The site on L-2-amino-thiazoline-4-carboxylic acid hydrolase, from the TACK group, posed a mixed chemical problem. Its helices and strands presented aromatic and aliphatic side chains among lysines and acids, so a minibinder had to cover greasy surface while accommodating charges of both signs. All structures and effects described here came from computation, not from experiment.

Target sequence: MGGKRIEVEEIPVEKKWRRLLNVCMDYYHTWREVVKEEFGYEKANELEIKWGKKLGEKTAEIYRKVGWIKPDDLSSLAKALVISMRILNEDCEALEEDKNKIRIVHYHCPEYDEYEKRGVPGGCMNKCFAWYVATIQGINPQIKVEFSKTFPKDGVCEITMHMKR

Starting binder: MKTFYFEEDEFNSMETPRKTLLDFMEESAEEAEEEGNEEMLEELEELIEEYQQEVKDNLAKFDMGDLIYYSQELKEIFEKYEN

The predicted pose of the binder on its target:
């Protein structure tokens, strides 16, 4: 074998997952900082919203292809959203008021924590709200989306999906 | 209940959703005035003033979180006077 092998211990999958989340945060926020430094906050906010919209459109496409959701069934969409968010280490759940109204409540969100540490606590909503709207309406454009509670104001984030009628 | 919703098609800049929210606040104030709900009107006018001052003072950093914050303030007014 060419060269000397350096033994590297494996780490548990849970630690790999948490470290990968931190790497993803660093990648995104470093890029965001470069945009802000080069073009200012207004451009950074604008591009972040467009980024979230594009990602949400892709998420909706993935949801349709894998068959996770039924367009007329808010519950199936809420389940897919919660699974997606929990993969990102968000402490959240879906609460159904009726078949036309579901709330997704985030009790803890690493994205919010990161933006808060960086002095822009509302900034996470640039991409998060755009992503939620684009994902949900990419599945069913009749569904209205509201941030009914936010961490800065309420200590939780709550996204409400309304299917009117 | 009256609820403000941001539309996906308006997310190409911050200027459009800022104006759309303001227009909705002003429309709500006009409706409160037409209904003779002077307490609601006064609260809406105060919110409009606060919103416009914040936009003026922080335009460069004004983000979606700020927009959502003021939409929540607006919703609280609607909830207070709902029946």
């Amino acid at each position: 074998m060419g060269g000397k092998r350096i033994e590297v211990e494996e780490i548990p999958v849970e630690k790999k997952w948490r470290r990968l989340l931190n790497v993803c945060m660093d990648y995104y926020h470093t890029w965001r900082e470069v945009v802000k430094e080069e073009f200012g906050y207004e451009k950074a906010n604008e591009l972040e919203i467009k980024w979230g919209k594009k990602l949400g459109e892709k998420t909706a496409e993935i949801y349709r292809k894998v068959g996770w959701i039924k367009p007329d069934d808010l519950s199936s969409l809420a389940k897919a959203l919660v699974i997606s968010m929990r993969i990102l280490n968000e402490d959240c759940e879906a609460l159904e008021e009726d078949k036309n109204k579901i709330r997704i409540v985030h009790y803890h969100c690493p994205e919010y924590d990161e933006y808060e540490k960086r002095g822009v606590p509302g900034g996470c909503m640039n991409k998060c709200f755009a992503w939620y709207v684009a994902t949900i309406q990419g599945i069913n454009p009749q569904i209205k989306v509201e941030f009914s509670k936010t961490f800065p104001k309420d200590g939780v984030c709550e996204i409400t999906m309304h299917m009117k009628r | 209940m009256k609820t403000f919703y941001f539309e996906e098609d308006e997310f190409n800049s911050m200027e459009t959703p800022r104006k759309t929210l303001l227009d909705f606040m002003e429309e709500s104030a006009e409706e409160a005035e037409e209904e003779g709900n002077e307490e609601m009107l006064e609260e809406l006018e105060e919110l409009i003033e606060e919103y416009q001052q914040e936009v003026k003072d922080n335009l460069a950093k004004f983000d979606m979180g700020d927009l959502i914050y003021y939409s929540q303030e607006l919703k609280e007014i609607f909830e207070k006077y709902e029946n």

The binder began by docking mainly through an N-terminal loop, its third helix and the turn preceding that helix. Each mutant was built on the incumbent, the best design so far, and compared with it.

## Mutant 1

p.Glu8Val + p.Asp63Asn outperformed the starting design in silico and became the incumbent. In the binder's loop, Glu8 had lain near the target's Glu57; valine removed that like charge and packed against the target's Lys53 and Val133. Binder Asn63 gave up aspartate's hydrogen bond to the target's Gly123 backbone. Relief of repulsion was the likelier benefit.

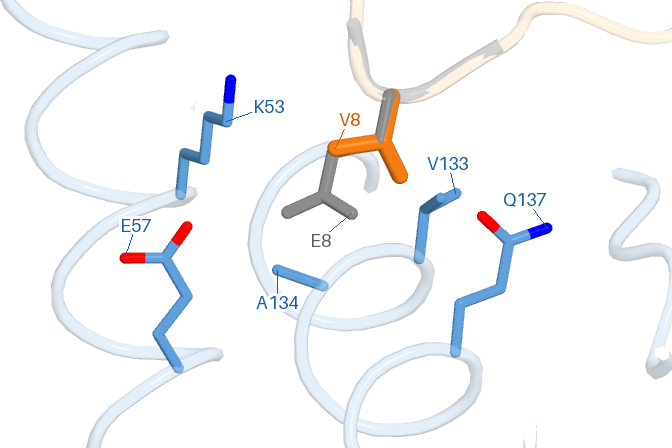
p.Glu8Val near target Lys53, Glu57 and Val133, with the old side chain gray, the new one orange and target residues blue. Each close-up shows one of several predicted models, with close polar atoms joined by dashes; the text counts only contacts that most of the models share.

## Mutant 2

p.Phe62Glu + p.Lys75Pro was expected to be a much weaker binder and was dropped. No reliable pose emerged. Binder Phe62 had hydrogen-bonded through its backbone to target Asn45, and Lys75 had paired with target Glu146. Proline removed that charge and may have distorted the third helix.

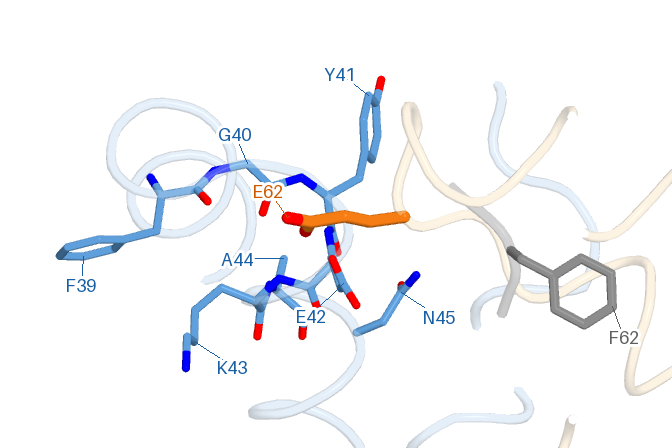
p.Phe62Glu overlaid on the earlier pose, beside target Tyr41, Glu42 and Asn45.

## Mutant 3

p.Glu7Asp + p.Asn63Asp + p.Gln72Met performed about equally in silico, leaving the incumbent in place. The binder's shorter Asp7 lost the salt bridge to target Lys144, Asp63 regained its backbone partner, and Met72 replaced hydrogen bonds to target Ser148, Thr150 and Asp154 with packing alone. Gains and losses may have cancelled.

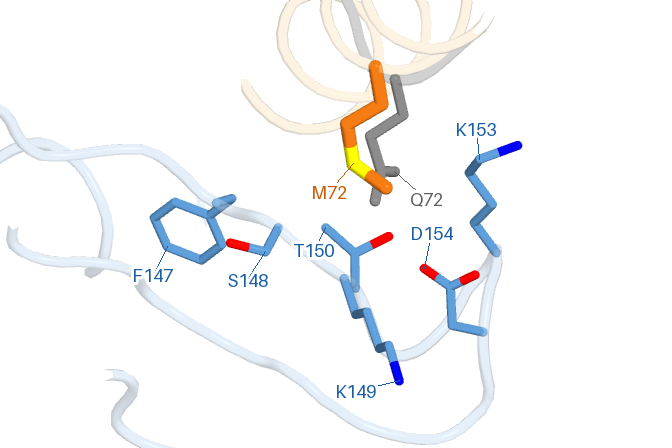
p.Gln72Met among target Ser148, Thr150, Lys153 and Asp154.

## Mutant 4

p.Tyr5Phe + p.Met14Leu was expected to be a stronger binder, and both mutations were kept. Without its hydroxyl, the binder's ring at position 5 still lay against target Glu146 and His162, though it left Lys144 and Val145. In the first helix, Leu14 retained target Ile49 and added Asn45, perhaps fitting more snugly than flexible methionine.

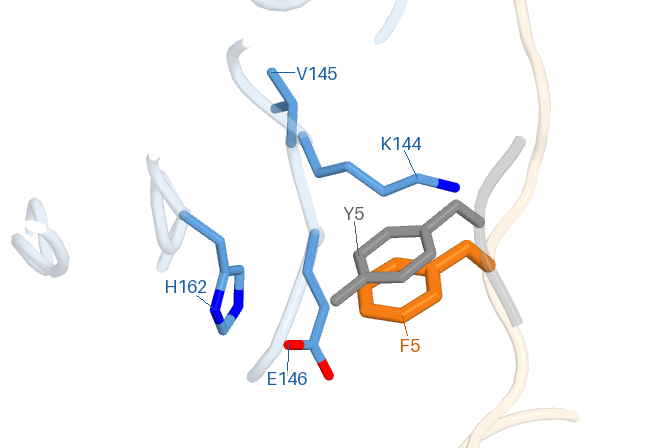
p.Tyr5Phe against target Lys144, Val145, Glu146 and His162.

## Mutant 5

p.Phe5Arg + p.Phe62Leu underperformed in silico and was discarded. Binder Arg5 lost the ring's packing on target Glu146 and His162 and only grazed Lys144, a like charge. Since Leu62 preserved the backbone bond to target Asn45, suspicion fell mainly on the arginine.

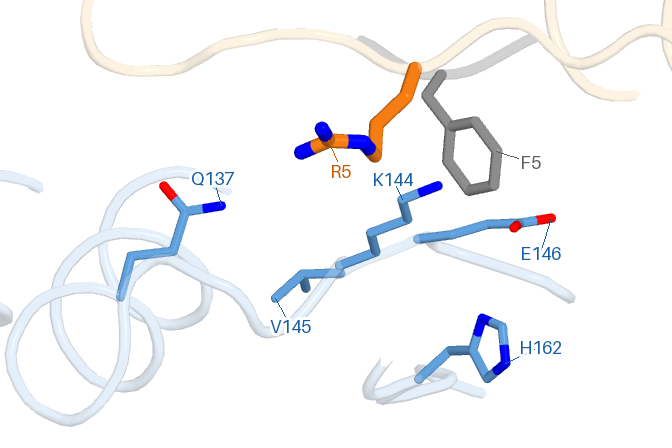
p.Phe5Arg near target Lys144, Glu146 and His162.

## Mutant 6

p.Leu59Tyr + p.Gln72Ser + p.Glu76Asp outperformed the incumbent in silico and replaced it. On the binder's third helix, Ser72 hydrogen-bonded to target Ser148, Lys153 and Asp154, giving up Thr150, while Asp76 maintained the salt bridge to Lys153. Shorter polar side chains seemed to suit this charged patch, although Tyr59, newly brushing target Glu42, could also have contributed.

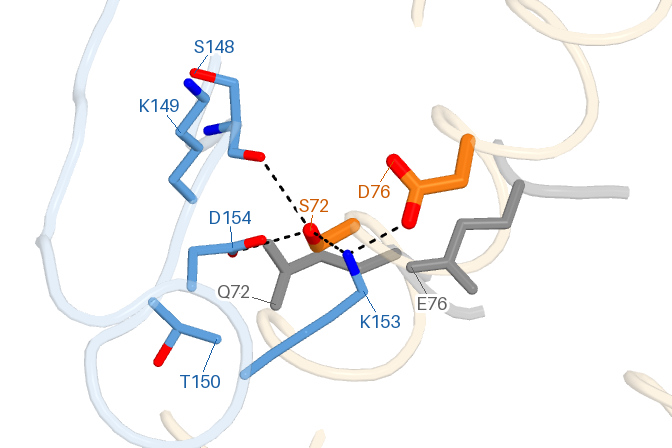
p.Gln72Ser + p.Glu76Asp facing target Ser148, Lys153 and Asp154.

## Mutant 7

p.Phe6Trp + p.Phe62Met left predicted binding essentially unchanged and was not adopted. Binder Trp6 kept target Phe129 and added packing on Phe147 and a backbone bond to Val145, but binder Glu73 lost its salt bridge to target Lys153. Met62 retained the bond to target Asn45, which needed only the main chain.

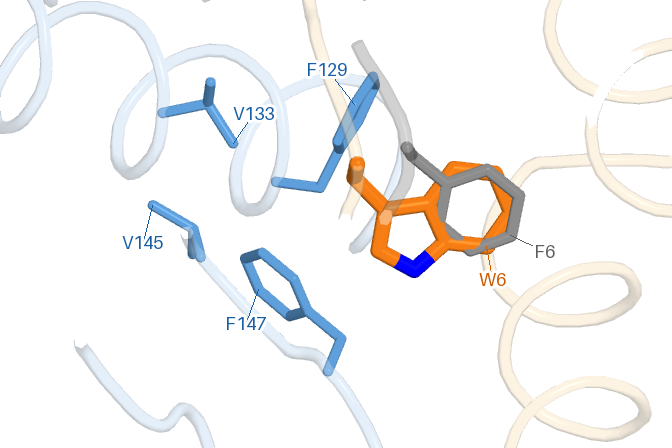
p.Phe6Trp beside target Phe129, Val145 and Phe147.

## Mutant 8

p.Glu73Lys + p.Lys75Val underperformed badly in silico and was rejected. The binder's third helix lost two salt bridges: Lys73 now set a positive charge against target Lys153, and Val75 no longer reached target Glu146. Charge complementarity probably mattered here, though the two losses could not be separated.

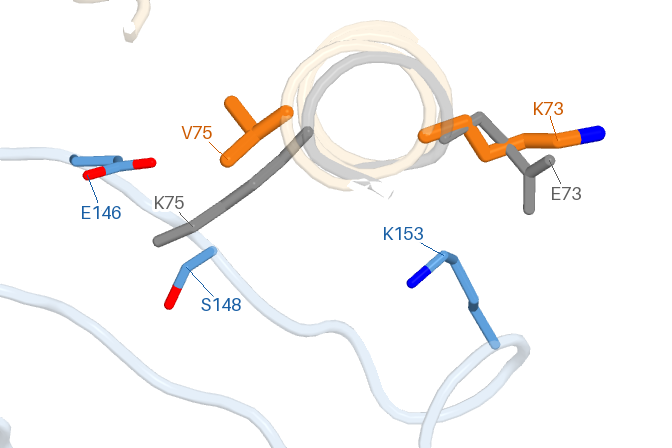
p.Glu73Lys + p.Lys75Val opposite target Glu146, Ser148 and Lys153.

## Mutant 9

With p.Arg18His + p.Met64Leu, the design was expected to be a far weaker binder, and the incumbent stayed. The complex could not be modelled convincingly. Binder Met64 had nestled against target Met125, Asn126 and Phe129, where branched leucine may have fitted poorly. Arg18 had no consistent target contact, but a role in the binder's fold remained possible.

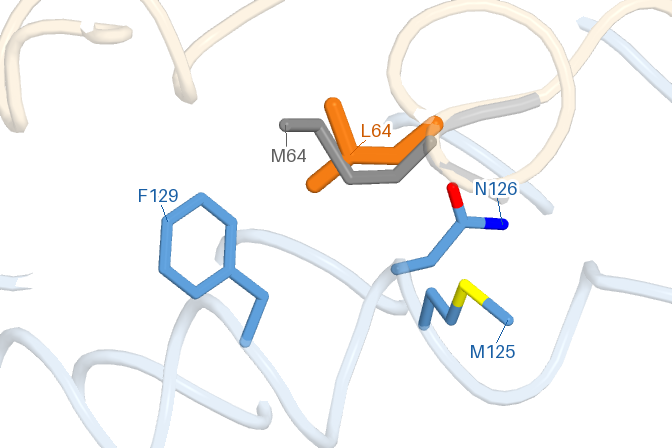
p.Met64Leu at target Met125, Asn126 and Phe129.

## Mutant 10

p.Ile68Gly outperformed in silico and was carried forward. Binder Ile68 had packed on target Met125 and Phe147, whereas glycine merely skimmed Phe129 and Thr150. Meanwhile, binder Phe6 gained packing on Phe147 and a backbone bond to target Val145, and Glu7 bonded to target Gln137. Removing bulk may have let the loop settle, outweighing glycine's usual cost in a helix.

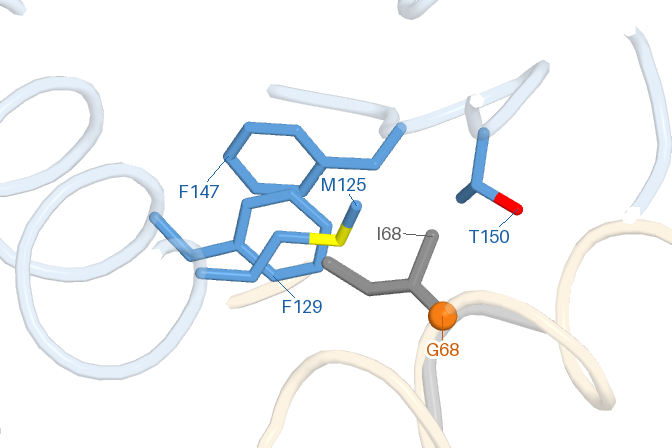
p.Ile68Gly over target Met125, Phe129, Phe147 and Thr150.

## Mutant 11

p.Phe5Tyr + p.Phe6Tyr + p.Gly68Tyr was expected to be a much weaker binder and went no further. The binder's two loop rings kept most contacts. Tyr68 packed broadly, including on target Phe129 and Phe147, and bonded to Ser148 and Asp154, while binder Ser72 lost Asp154. The added contacts did not explain the decline; crowding at position 68 was one possibility.

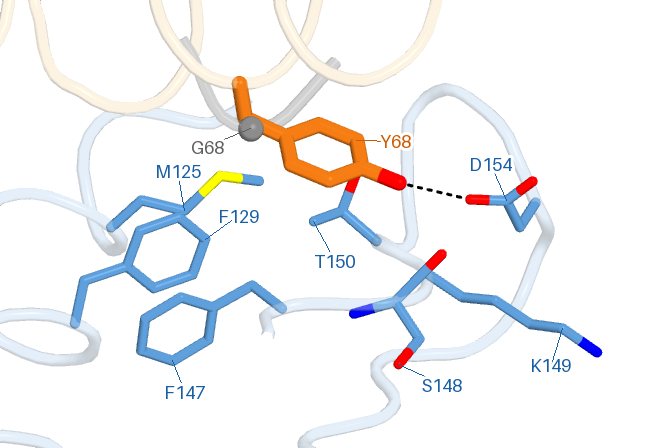
p.Gly68Tyr among target Phe129, Phe147, Ser148 and Asp154.

## Mutant 12

p.Phe4Tyr + p.Gly65Gln underperformed by a wide margin in silico and was set aside. Binder position 4 remained peripheral. Gln65, early in the third helix, packed on target Gly122, Met125 and Pro152 but lost glycine's backbone bond to Gly122. Bonds from binder Phe62 to target Asn45 and from Ser72 to target Asp154 also vanished, suggesting a displaced helix.

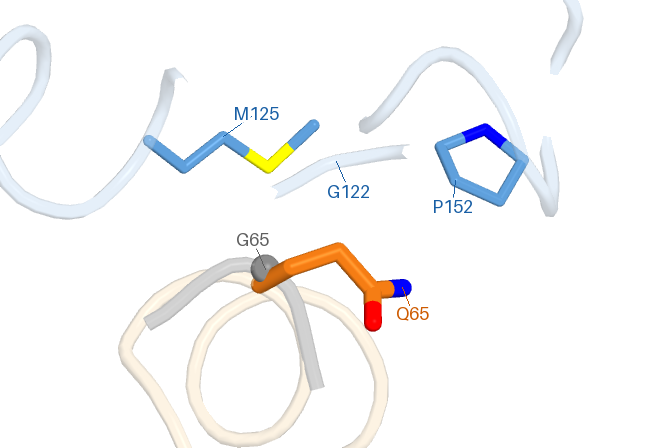
p.Gly65Gln against target Gly122, Met125 and Pro152.

## Mutant 13

p.Gly65Ser + p.Tyr69Asn + p.Glu73Lys was also expected to be a far weaker binder and was not retained. Even serine at binder position 65 forfeited the bond to target Gly122. Asn69 exchanged packing on target Lys153 for contacts with Thr150 and Pro152, and Lys73 again faced Lys153. Any of the three could have been costly.

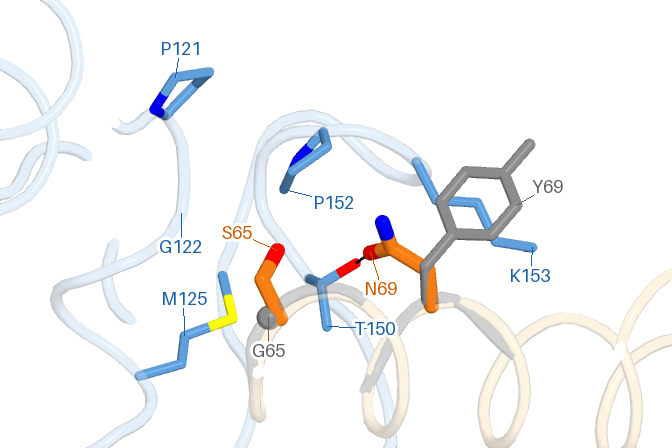
p.Gly65Ser + p.Tyr69Asn near target Gly122, Thr150, Pro152 and Lys153.

## Mutant 14

p.Glu7Tyr outperformed in silico, giving a new incumbent. Binder Glu7 had bonded to target Gln137 and formed a salt bridge with Lys144; tyrosine touched these and Val133 only lightly. Neighbouring Phe6 gained a backbone bond to Gln137, but the contacts did not fully account for the improvement.

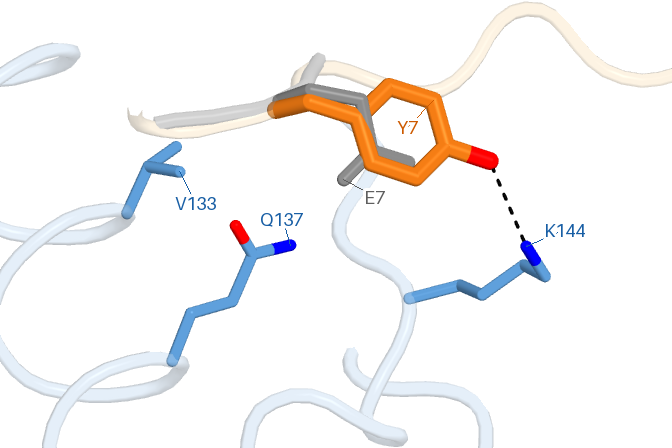
p.Glu7Tyr near target Val133, Gln137 and Lys144.

## Mutant 15

p.Gly65Val underperformed severely in silico and was abandoned. It yielded no credible docking arrangement. This lone mutation agreed with the glutamine and serine mutants: binder Gly65 apparently approached the target's Gly122 backbone too closely to leave room for a side chain.

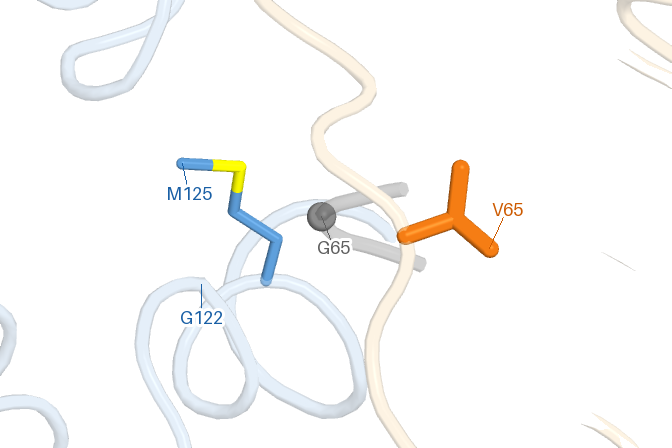
p.Gly65Val superimposed on the earlier pose, by target Gly122 and Met125.

## Mutant 16

p.Lys61Arg was expected to be a weaker binder, so lysine stayed. At the end of the binder's second helix, arginine kept the packing on target Tyr41 and added hydrogen bonds to Tyr41 and the Gly119 backbone. These contacts offered no explanation for the loss.

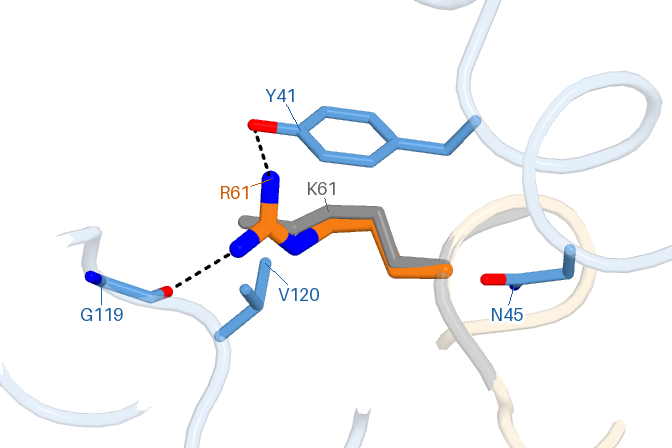
p.Lys61Arg beside target Tyr41 and Gly119.

## Mutant 17

p.Val8Ala + p.Leu14Tyr underperformed heavily in silico and was turned down. Binder Ala8 touched target Val133 but lost valine's contacts with Lys53 and Ala134. The bulkier Tyr14 kept target Ile49 and added Asn45 and Glu46, while binder Glu15 came near the like-charged target Glu42. Poorer packing and repulsion may both have contributed.

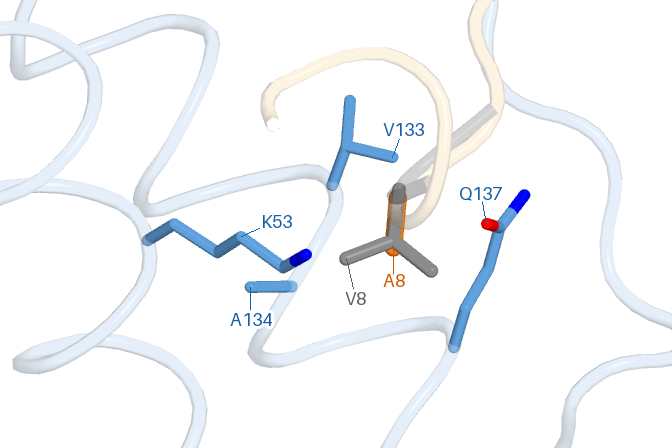
p.Val8Ala near target Lys53, Val133, Ala134 and Gln137.

## What the target wanted

The best design was mutant 14, which had a confidently modelled interface and was expected to be a far stronger binder than the start.

Final binder: MKTFFFYVDEFNSLETPRKTLLDFMEESAEEAEEEGNEEMLEELEELIEEYQQEVKDNYAKFNMGDLGYYSSELKDIFEKYEN

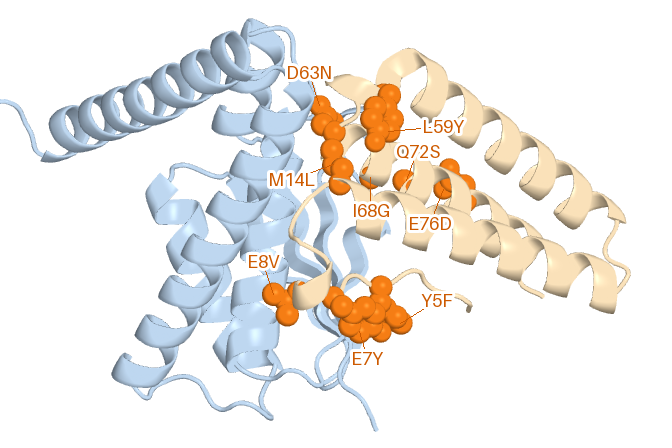
The final complex, with the target pale blue, the binder pale orange and side chains changed from the start as orange spheres.

The predictions favored hydrophobic cover for the target's Ile49, Met125, Phe129 and Phe147, supplied by binder Phe6, Phe11, Leu14 and Met64. In the binder's loop, they favored an aromatic ring at position 5, valine at 8 and tyrosine over glutamate at 7. Backbone bonds from binder positions 6, 60, 62, 64 and 65 secured the pose, with glycine preferred at both 65 and 68. At the polar edge, the preferred binder had a small hydrogen-bonding Ser72, acids at 73 and 76 for target Lys153, and Lys75 for target Glu146.

The clearest things to avoid were a side chain at binder position 65 and arginine at 61. Evidence from combined mutations also argued against bulk at 68, replacing Met64, losing Lys75, and placing like charges opposite target Glu57 or Lys153. Additional contacts alone did not reliably improve predicted binding.